# Fitting an antibody to a Thermonema acyl carrier protein

Let's begin with the surface our antibody covers: a patch of helices and loops on acyl carrier protein from Thermonema, where acidic and basic side chains lie among hydrophobic ones.

Here is the target: MDEILQKLRDILSEKLGIQPSLVVPEAHLVKDLGIDSLDYIEIIMELEQVYNISIPETDSEHFRTVEDVMLYVYDKELKKTA

And here is the starting Fv: VH: EVQLVESGGGLIQPGGSLRLSCVVSGFNIDGHQMSWIRQAPGKGLEWVSVIYSPRRIRYADSVKGRFTISRDSSQNTLYLQMNSLRAEDTAVYYCARMSGDEHAWGQGTLVTVSS VL: DIQMTQSPSPLSASVGDRVTITCQASQDILDDLNWYQQKPGKAPKLLIHDATNLQAGVPSRFSGSGSGTDFTFTISSLQPEDIATYYCQQDYSFPFTFGGGTKVEIK

Co-folded model of the target and the binder:
Amino acid sequence: MDEILQKLRDILSEKLGIQPSLVVPEAHLVKDLGIDSLDYIEIIMELEQVYNISIPETDSEHFRTVEDVMLYVYDKELKKTA
Amino acid sequence: EVQLVESGGGLIQPGGSLRLSCVVSGFNIDGHQMSWIRQAPGKGLEWVSVIYSPRRIRYADSVKGRFTISRDSSQNTLYLQMNSLRAEDTAVYYCARMSGDEHAWGQGTLVTVSS
Amino acid sequence: DIQMTQSPSPLSASVGDRVTITCQASQDILDDLNWYQQKPGKAPKLLIHDATNLQAGVPSRFSGSGSGTDFTFTISSLQPEDIATYYCQQDYSFPFTFGGGTKVEIK
Repeated sequence: MDEILQKLRDILSEKLGIQPSLVVPEAHLVKDLGIDSLDYIEIIMELEQVYNISIPETDSEHFRTVEDVMLYVYDKELKKTA
Repeated sequence: EVQLVESGGGLIQPGGSLRLSCVVSGFNIDGHQMSWIRQAPGKGLEWVSVIYSPRRIRYADSVKGRFTISRDSSQNTLYLQMNSLRAEDTAVYYCARMSGDEHAWGQGTLVTVSS
Repeated sequence: DIQMTQSPSPLSASVGDRVTITCQASQDILDDLNWYQQKPGKAPKLLIHDATNLQAGVPSRFSGSGSGTDFTFTISSLQPEDIATYYCQQDYSFPFTFGGGTKVEIK
């Protein structure tokens, strides 16, 4: 979980210029981080590439907080080892 | 002892410019999103702008292209540059930190745009 | 833009009354709804965030409920110091819009 959070901070900072200190699990993607629809697409693409996973729109449309993304990625990573 | 103190308000003619300042103490503005909210006399609240970082800024449509939000990290100060002012921009302007469960507001500074 | 409709406005009540203010969003905003109190000549003060979560130091007579499009703010027993204008605000999507406000007065 902490590794996923740090990776997400790196992605958001490097790709979108979001201050890493704003990226905490309870942060809302829109209101706390200022993410718009184009940013969202870029984040999803980067996560798919970094973790070698598929994130269909039907799953990603439910992401509201940083924790939502973290839990989703964590669950996908667990299923690879199951 | 979190304090946000706005200044720079005043009377200006339409088409003029003003720069508002918000001096912050008690926290570092770089670690938080910072906002400007305005309230026309006797009216409700209207969100104006937010800055998350120098590359991540949002504006209300009514001010887009005329107003610029910025900050100076070394002075812990938030700014609002207001150009091409109109009568409908007349309001008290508040500086605010509006993070999830941590909000702080200044006392406001009055901007009056009148001939 | 998401429009926020508050009612009633204005509202007159007696000390000790239960006061209820409603806020309706023009679309589903989940629980991304804040309630502010603004006293005359002062800046707004956040009372409730995420529809139901009371800010630290806010008296327990204040509460919020609802999700989706319909939200309710309640003062269980109105006190003289509660005379203020109350605003709801969505922070679901830009631009973050406020309701028109509800001015609460003592009869």

Binder residues carry the label VH or VL, and numbering runs sequentially along each chain. Nothing is measured in a lab: every structure and every outcome is a computed prediction. We compare each trial with the baseline, the best design so far.

## VL Y92L

VL Y92, in CDR-L3, only grazes target V30. Leucine here is a probable impairment, so the starting design stays. The variant has no reliable pose, and so light an original contact doesn't explain the loss.

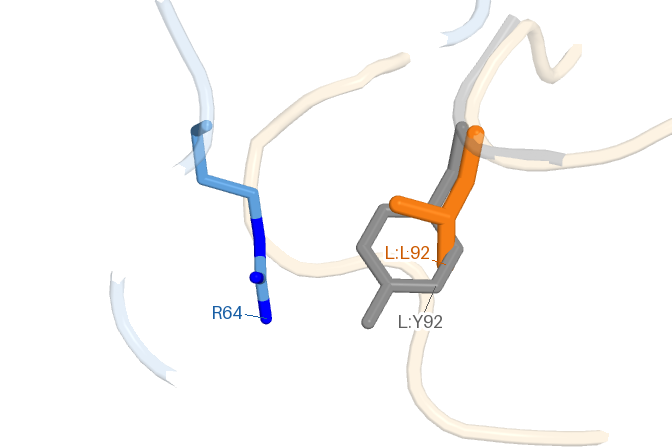
VL Y92L is shown with target R64, the old side chain gray, the new one orange and the target blue. The close-ups each come from a single predicted structure, whose polar contacts are dashed; only those that persist from model to model count as bonds in the text.

## VH G31T

In CDR-H1, VH G31 brushes target S21 and L22. With threonine, the prediction is essentially no change from the baseline, which we keep. The new side chain skims the same residues, apparently adding little.

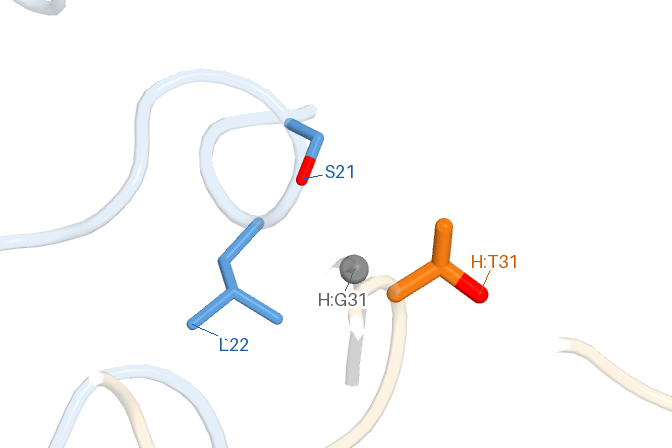
VH G31T is shown with target S21 and L22.

## VH R58W

VH R58, in CDR-H2, hydrogen-bonds to the backbone of target G34, rests against D36 and forms salt bridges with D36 and D39. We try tryptophan, and modelled binding holds steady, so the baseline stays.

The ring hardly reaches target G34, and VH R56 stops packing there. Perhaps the lost bridges are affordable because VH R56 still offers target D39 a positive charge.

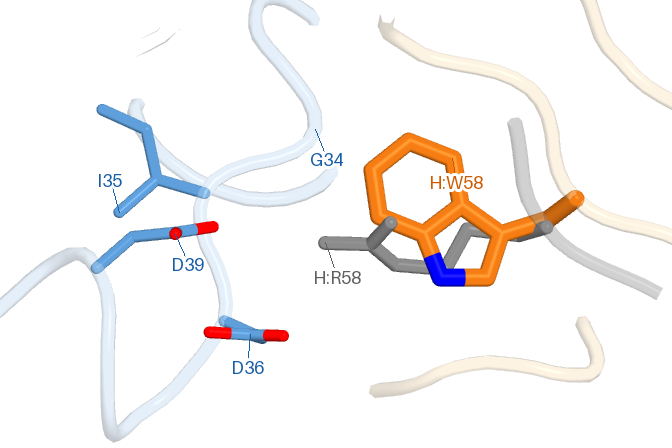
VH R58W is shown with target G34, I35, D36 and D39.

## VH R56D

That neighbour, VH R56, lies against target L16, I18 and G34, bonds to the L16 backbone and pairs with D39. The verdict on aspartate is improved predicted binding, and we carry it forward.

Aspartate keeps the packing on target G34, while nearby contacts shift. VH S53 moves its hydrogen bond from the backbone of target G17 to that of L16, VH R55 gains one to the backbone of target E14, and VH Y52 leaves target L22. The shorter side chain may let CDR-H2 settle better, outweighing the lost salt bridge.

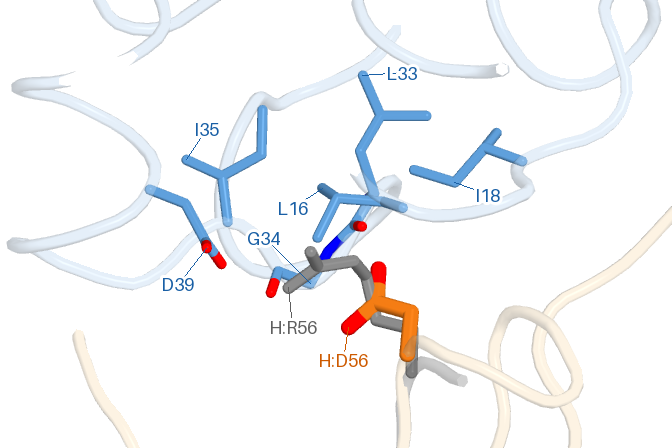
VH R56D is shown with target L16, I18, G34 and D39.

## VL D91Y

VL D91, in CDR-L3, packs against target K31 and pairs with its charge. Tyrosine is a probable improvement and joins the baseline.

The ring contacts target H28 as well as K31. VL D32 also engages target H28, and the VH G100 backbone bonds to target K31, though VL D50 loses its bridge to that lysine. Broader packing and new hydrogen bonds plausibly repay the lost charge pairs.

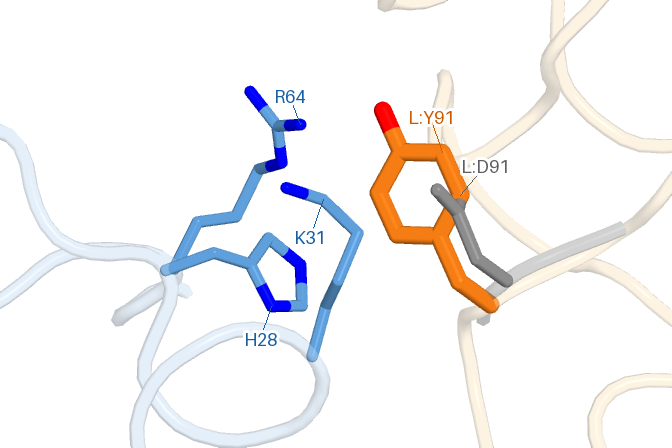
VL D91Y is shown with target H28, K31 and R64.

## VH G31P/G100L

Now we have a double replacement. VH G31 skims target Q19, S21 and L22, while VH G100, in CDR-H3, bonds through its backbone to target K31 and D32. The pair is a predicted improvement on the baseline, and both go forward.

Proline sits against target Q19 and L22. Leucine covers target V24, E26 and A27 and keeps the backbone bond to D32, while VH D101 gains a salt bridge with target K31. Filling space beside the glycines likely helps, but we can't divide the credit.

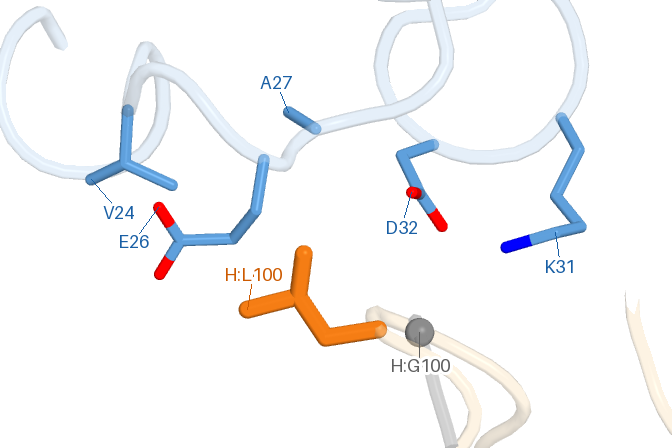
VH G100L is shown with target V24, E26, A27, K31 and D32.

## VL D32V

VL D32, in CDR-L1, packs against and hydrogen-bonds to target H28, and pairs with R64. We try valine; modelled binding drops sharply, and aspartate stays.

Valine merely leans on target R64. The bridges from VL D50 to target R64 and from VH D101 to target K31 also disappear. Despite some new hydrogen bonds from VH, a nonpolar group here seems to unsettle a wider polar network.

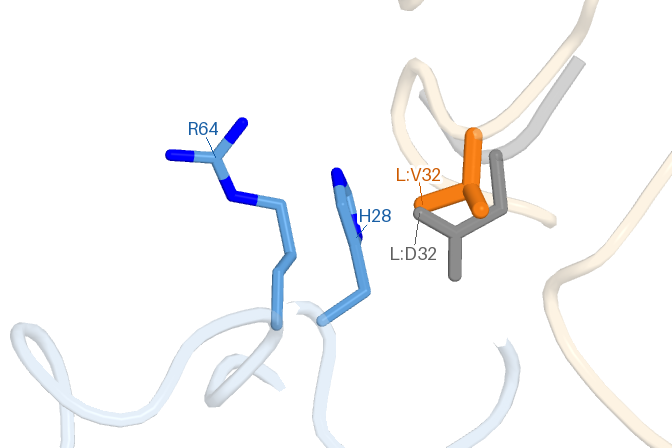
VL D32V is shown with target H28 and R64.

## VL D50E

VL D50, in CDR-L2, now forms a salt bridge with target R64. The verdict on glutamate is reduced predicted binding, so we leave it behind. It has the same charge but finds no lasting target contact, suggesting that its extra length misplaces the carboxylate.

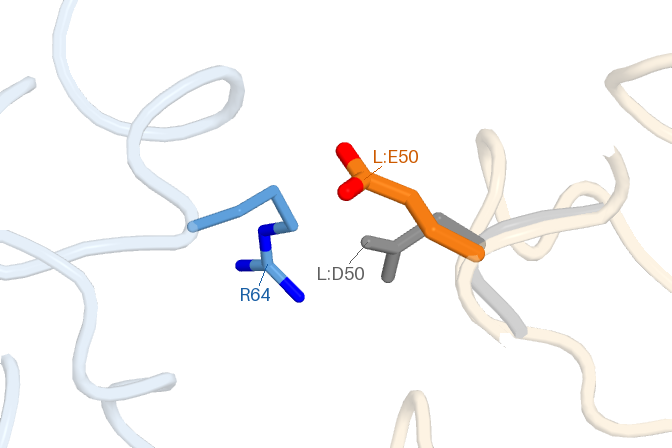
VL D50E is shown with target R64.

## VL F96G

VL F96, in CDR-L3, presses against target V30 and K31. Glycine is a probable impairment, and a large one, so phenylalanine stays. We get no trustworthy pose, but removing the ring presumably leaves a hole in the interface.

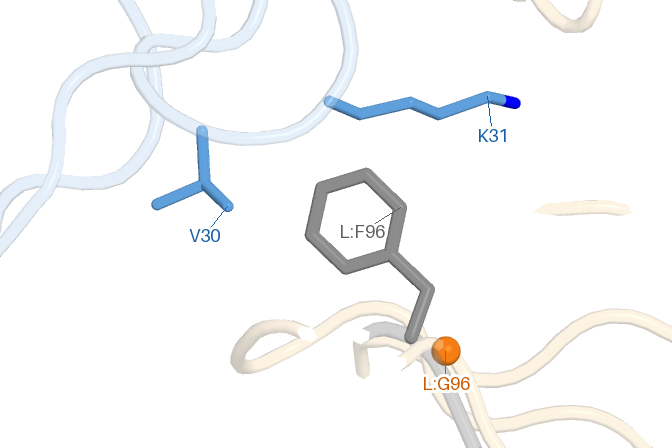
VL F96G is shown with target V30 and K31.

## VH P31F/R58Y

VH P31 rests on target Q19 and L22, and VH R58 holds target G34, D36 and D39. Together these replacements give no appreciable predicted change from the baseline, and neither is kept.

Phenylalanine packs only against target Q19. Tyrosine keeps the backbone bond to target G34, packs against G34 and D36, and hydrogen-bonds to D39, whose charge now lies near VH D56. Gains and losses may cancel.

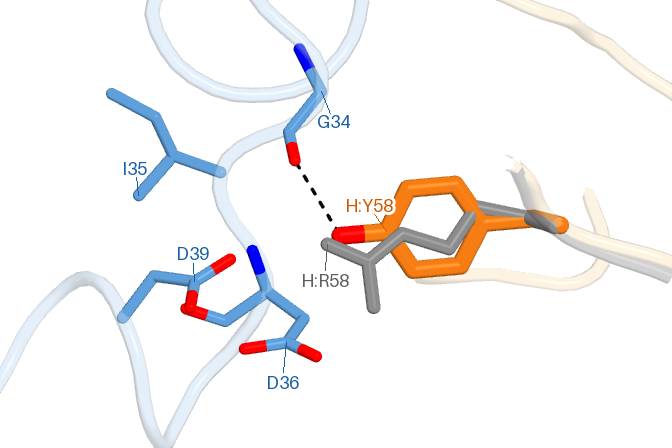
VH R58Y is shown with target G34, I35, D36 and D39.

## VH D101R

VH D101, in CDR-H3, pairs with target K31. We try arginine; computed binding falls steeply, and the baseline stands.

Arginine just brushes target E26, and VH S53 and R55 lose bonds to the backbone of target L16 and S13, respectively. The likely trouble is that a positive charge replaces the lysine's acidic partner.

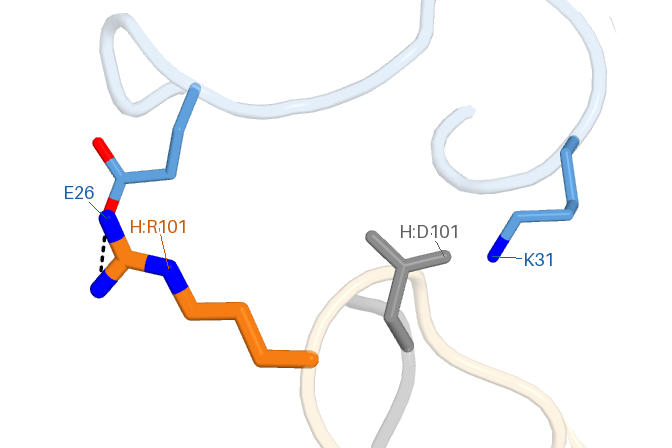
VH D101R is shown with target E26 and K31.

## VH Y52E

VH Y52, in CDR-H2, lies along target K31 through G34 and hydrogen-bonds to the backbone of V30 and K31. The verdict on glutamate is greatly reduced predicted binding, so tyrosine stays.

No dependable pose emerges. Glutamate probably cannot replace the ring's broad packing, and its charge may be unwelcome near target D32.

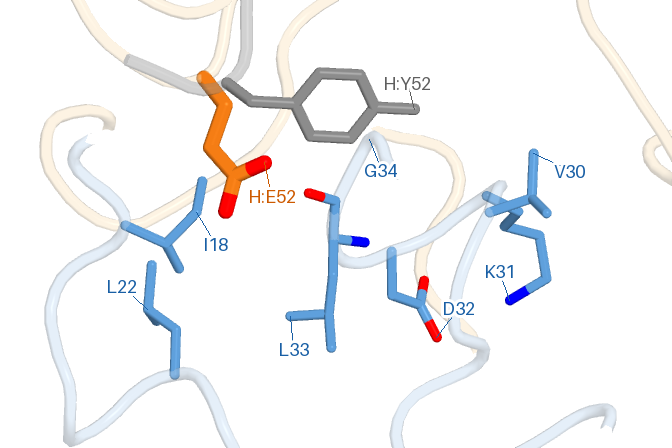
VH Y52E is laid onto the earlier design's pose, with target I18, L22 and V30 through G34.

## VL Y91F

VL Y91 rests against target H28 and K31. Phenylalanine is a probable impairment and is set aside.

The ring keeps the same partners, yet VH S53 and R55 lose bonds to the target backbone. The hydroxyl seems to matter, though the local contacts don't say why.

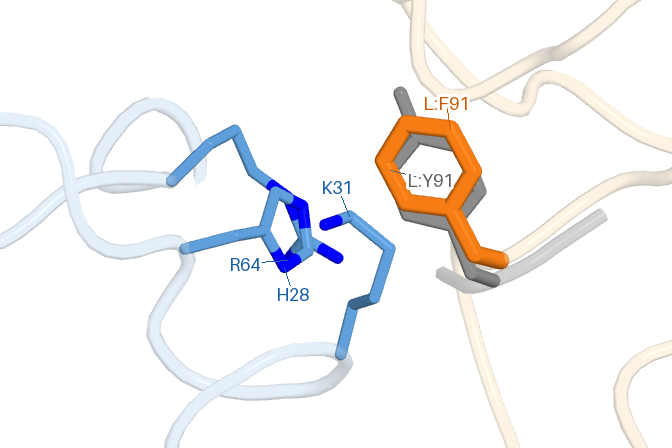
VL Y91F is shown with target H28, K31 and R64.

## VH Y52F/VL F96W

These rings both meet target V30 and K31, VH Y52 through backbone hydrogen bonds and VL F96 through packing. The pair is a large predicted regression from the baseline, and neither goes forward.

VH F52 still lies along target K31 through G34 but loses the hydrogen bonds, and VL W96 contacts only target K31. VH S53 and R55 again lose backbone bonds. The missing hydroxyl, the bulkier ring or both could be responsible.

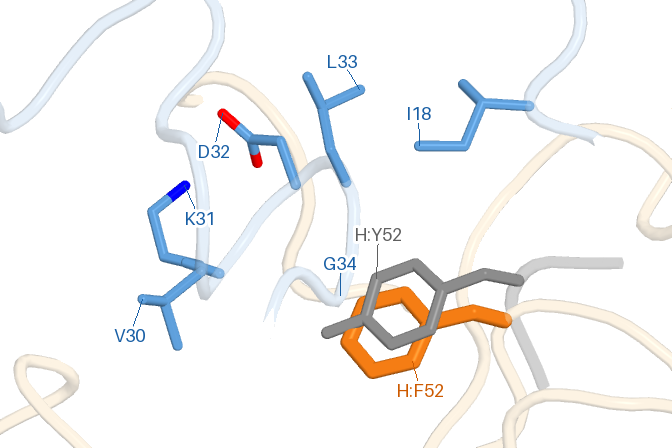
VH Y52F is shown with target I18 and V30 through G34.

## VL D32G

We return to VL D32, the partner of target H28 and R64. We try glycine; modelled binding drops, and the baseline stays.

Glycine makes no stable target contact, and VL D50 loses its bridge to target R64. VL D31 steps in to pair with that arginine, which may explain why glycine costs less than valine.

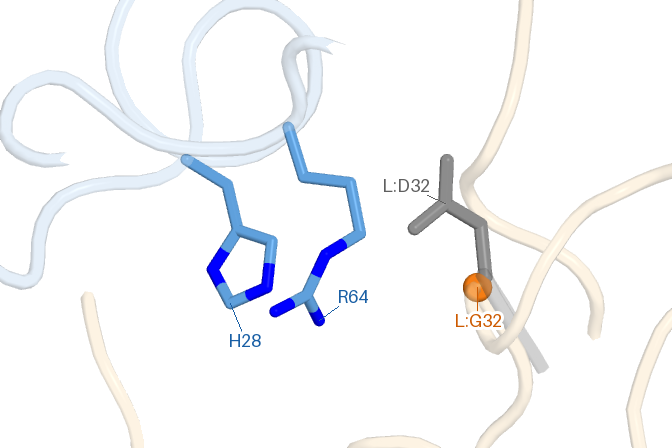
VL D32G is shown with target H28 and R64.

## VH R58Y

VH R58, which bonds to target G34 and pairs with D36 and D39, now becomes tyrosine on its own. The verdict is reduced predicted binding, so arginine stays.

Tyrosine hydrogen-bonds to target D39 and the backbone of G34 and D36, but VH D56 sits close to the like charge of target D39. Tryptophan is tolerated with VH R56 present, so the charge at VH 58 may matter more beside an aspartate. The neutral result for VH P31F/R58Y suggests that phenylalanine offsets this loss, although its contacts don't show how.

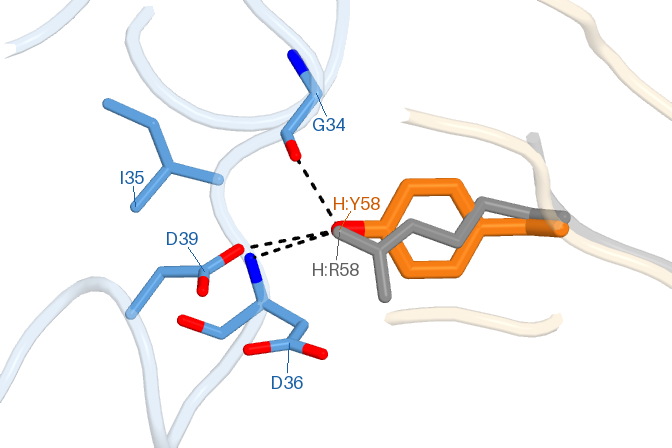
VH R58Y is shown with target G34, I35, D36 and D39.

## VH G31P/R56D/G100L with VL D91Y

The best design overall carries these replacements and is predicted to bind far better than the start, with a confidently modelled interface.

Here is its sequence: VH: EVQLVESGGGLIQPGGSLRLSCVVSGFNIDPHQMSWIRQAPGKGLEWVSVIYSPRDIRYADSVKGRFTISRDSSQNTLYLQMNSLRAEDTAVYYCARMSLDEHAWGQGTLVTVSS VL: DIQMTQSPSPLSASVGDRVTITCQASQDILDDLNWYQQKPGKAPKLLIHDATNLQAGVPSRFSGSGSGTDFTFTISSLQPEDIATYYCQQYYSFPFTFGGGTKVEIK

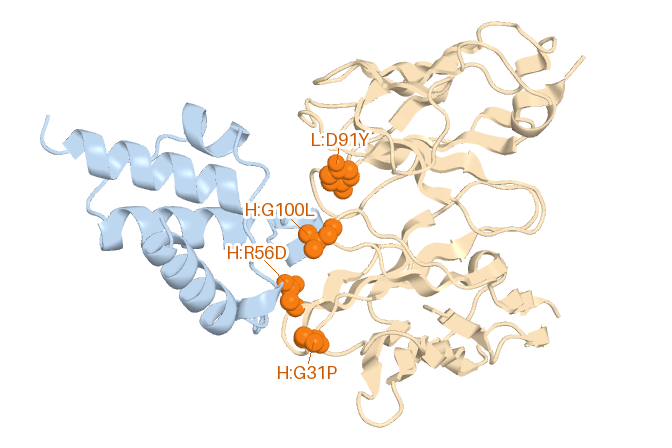
The whole final complex shows the target in pale blue and the binder in pale orange, with side chains that differ from the start as orange spheres.

So what does this target want? Around target K31, the predictions favor aromatic side chains, with tyrosine at VH 52 and VL 91 and phenylalanine at VL 96, plus an acidic partner at VH 101. They favor aspartates at VL 32 and VL 50, facing the target's H28 and R64 patch. In CDR-H2, they favor a short aspartate at VH 56, alongside backbone-binding VH S53 and R55 and an arginine at VH 58 for target D36 and D39. Proline at VH 31 and leucine at VH 100, taken together, add nonpolar packing.

The predictions disfavor stripping out the central rings or their hydroxyls, swapping VL Y92 for leucine, and removing, lengthening or reversing the acids that serve target K31 and R64 in this final design.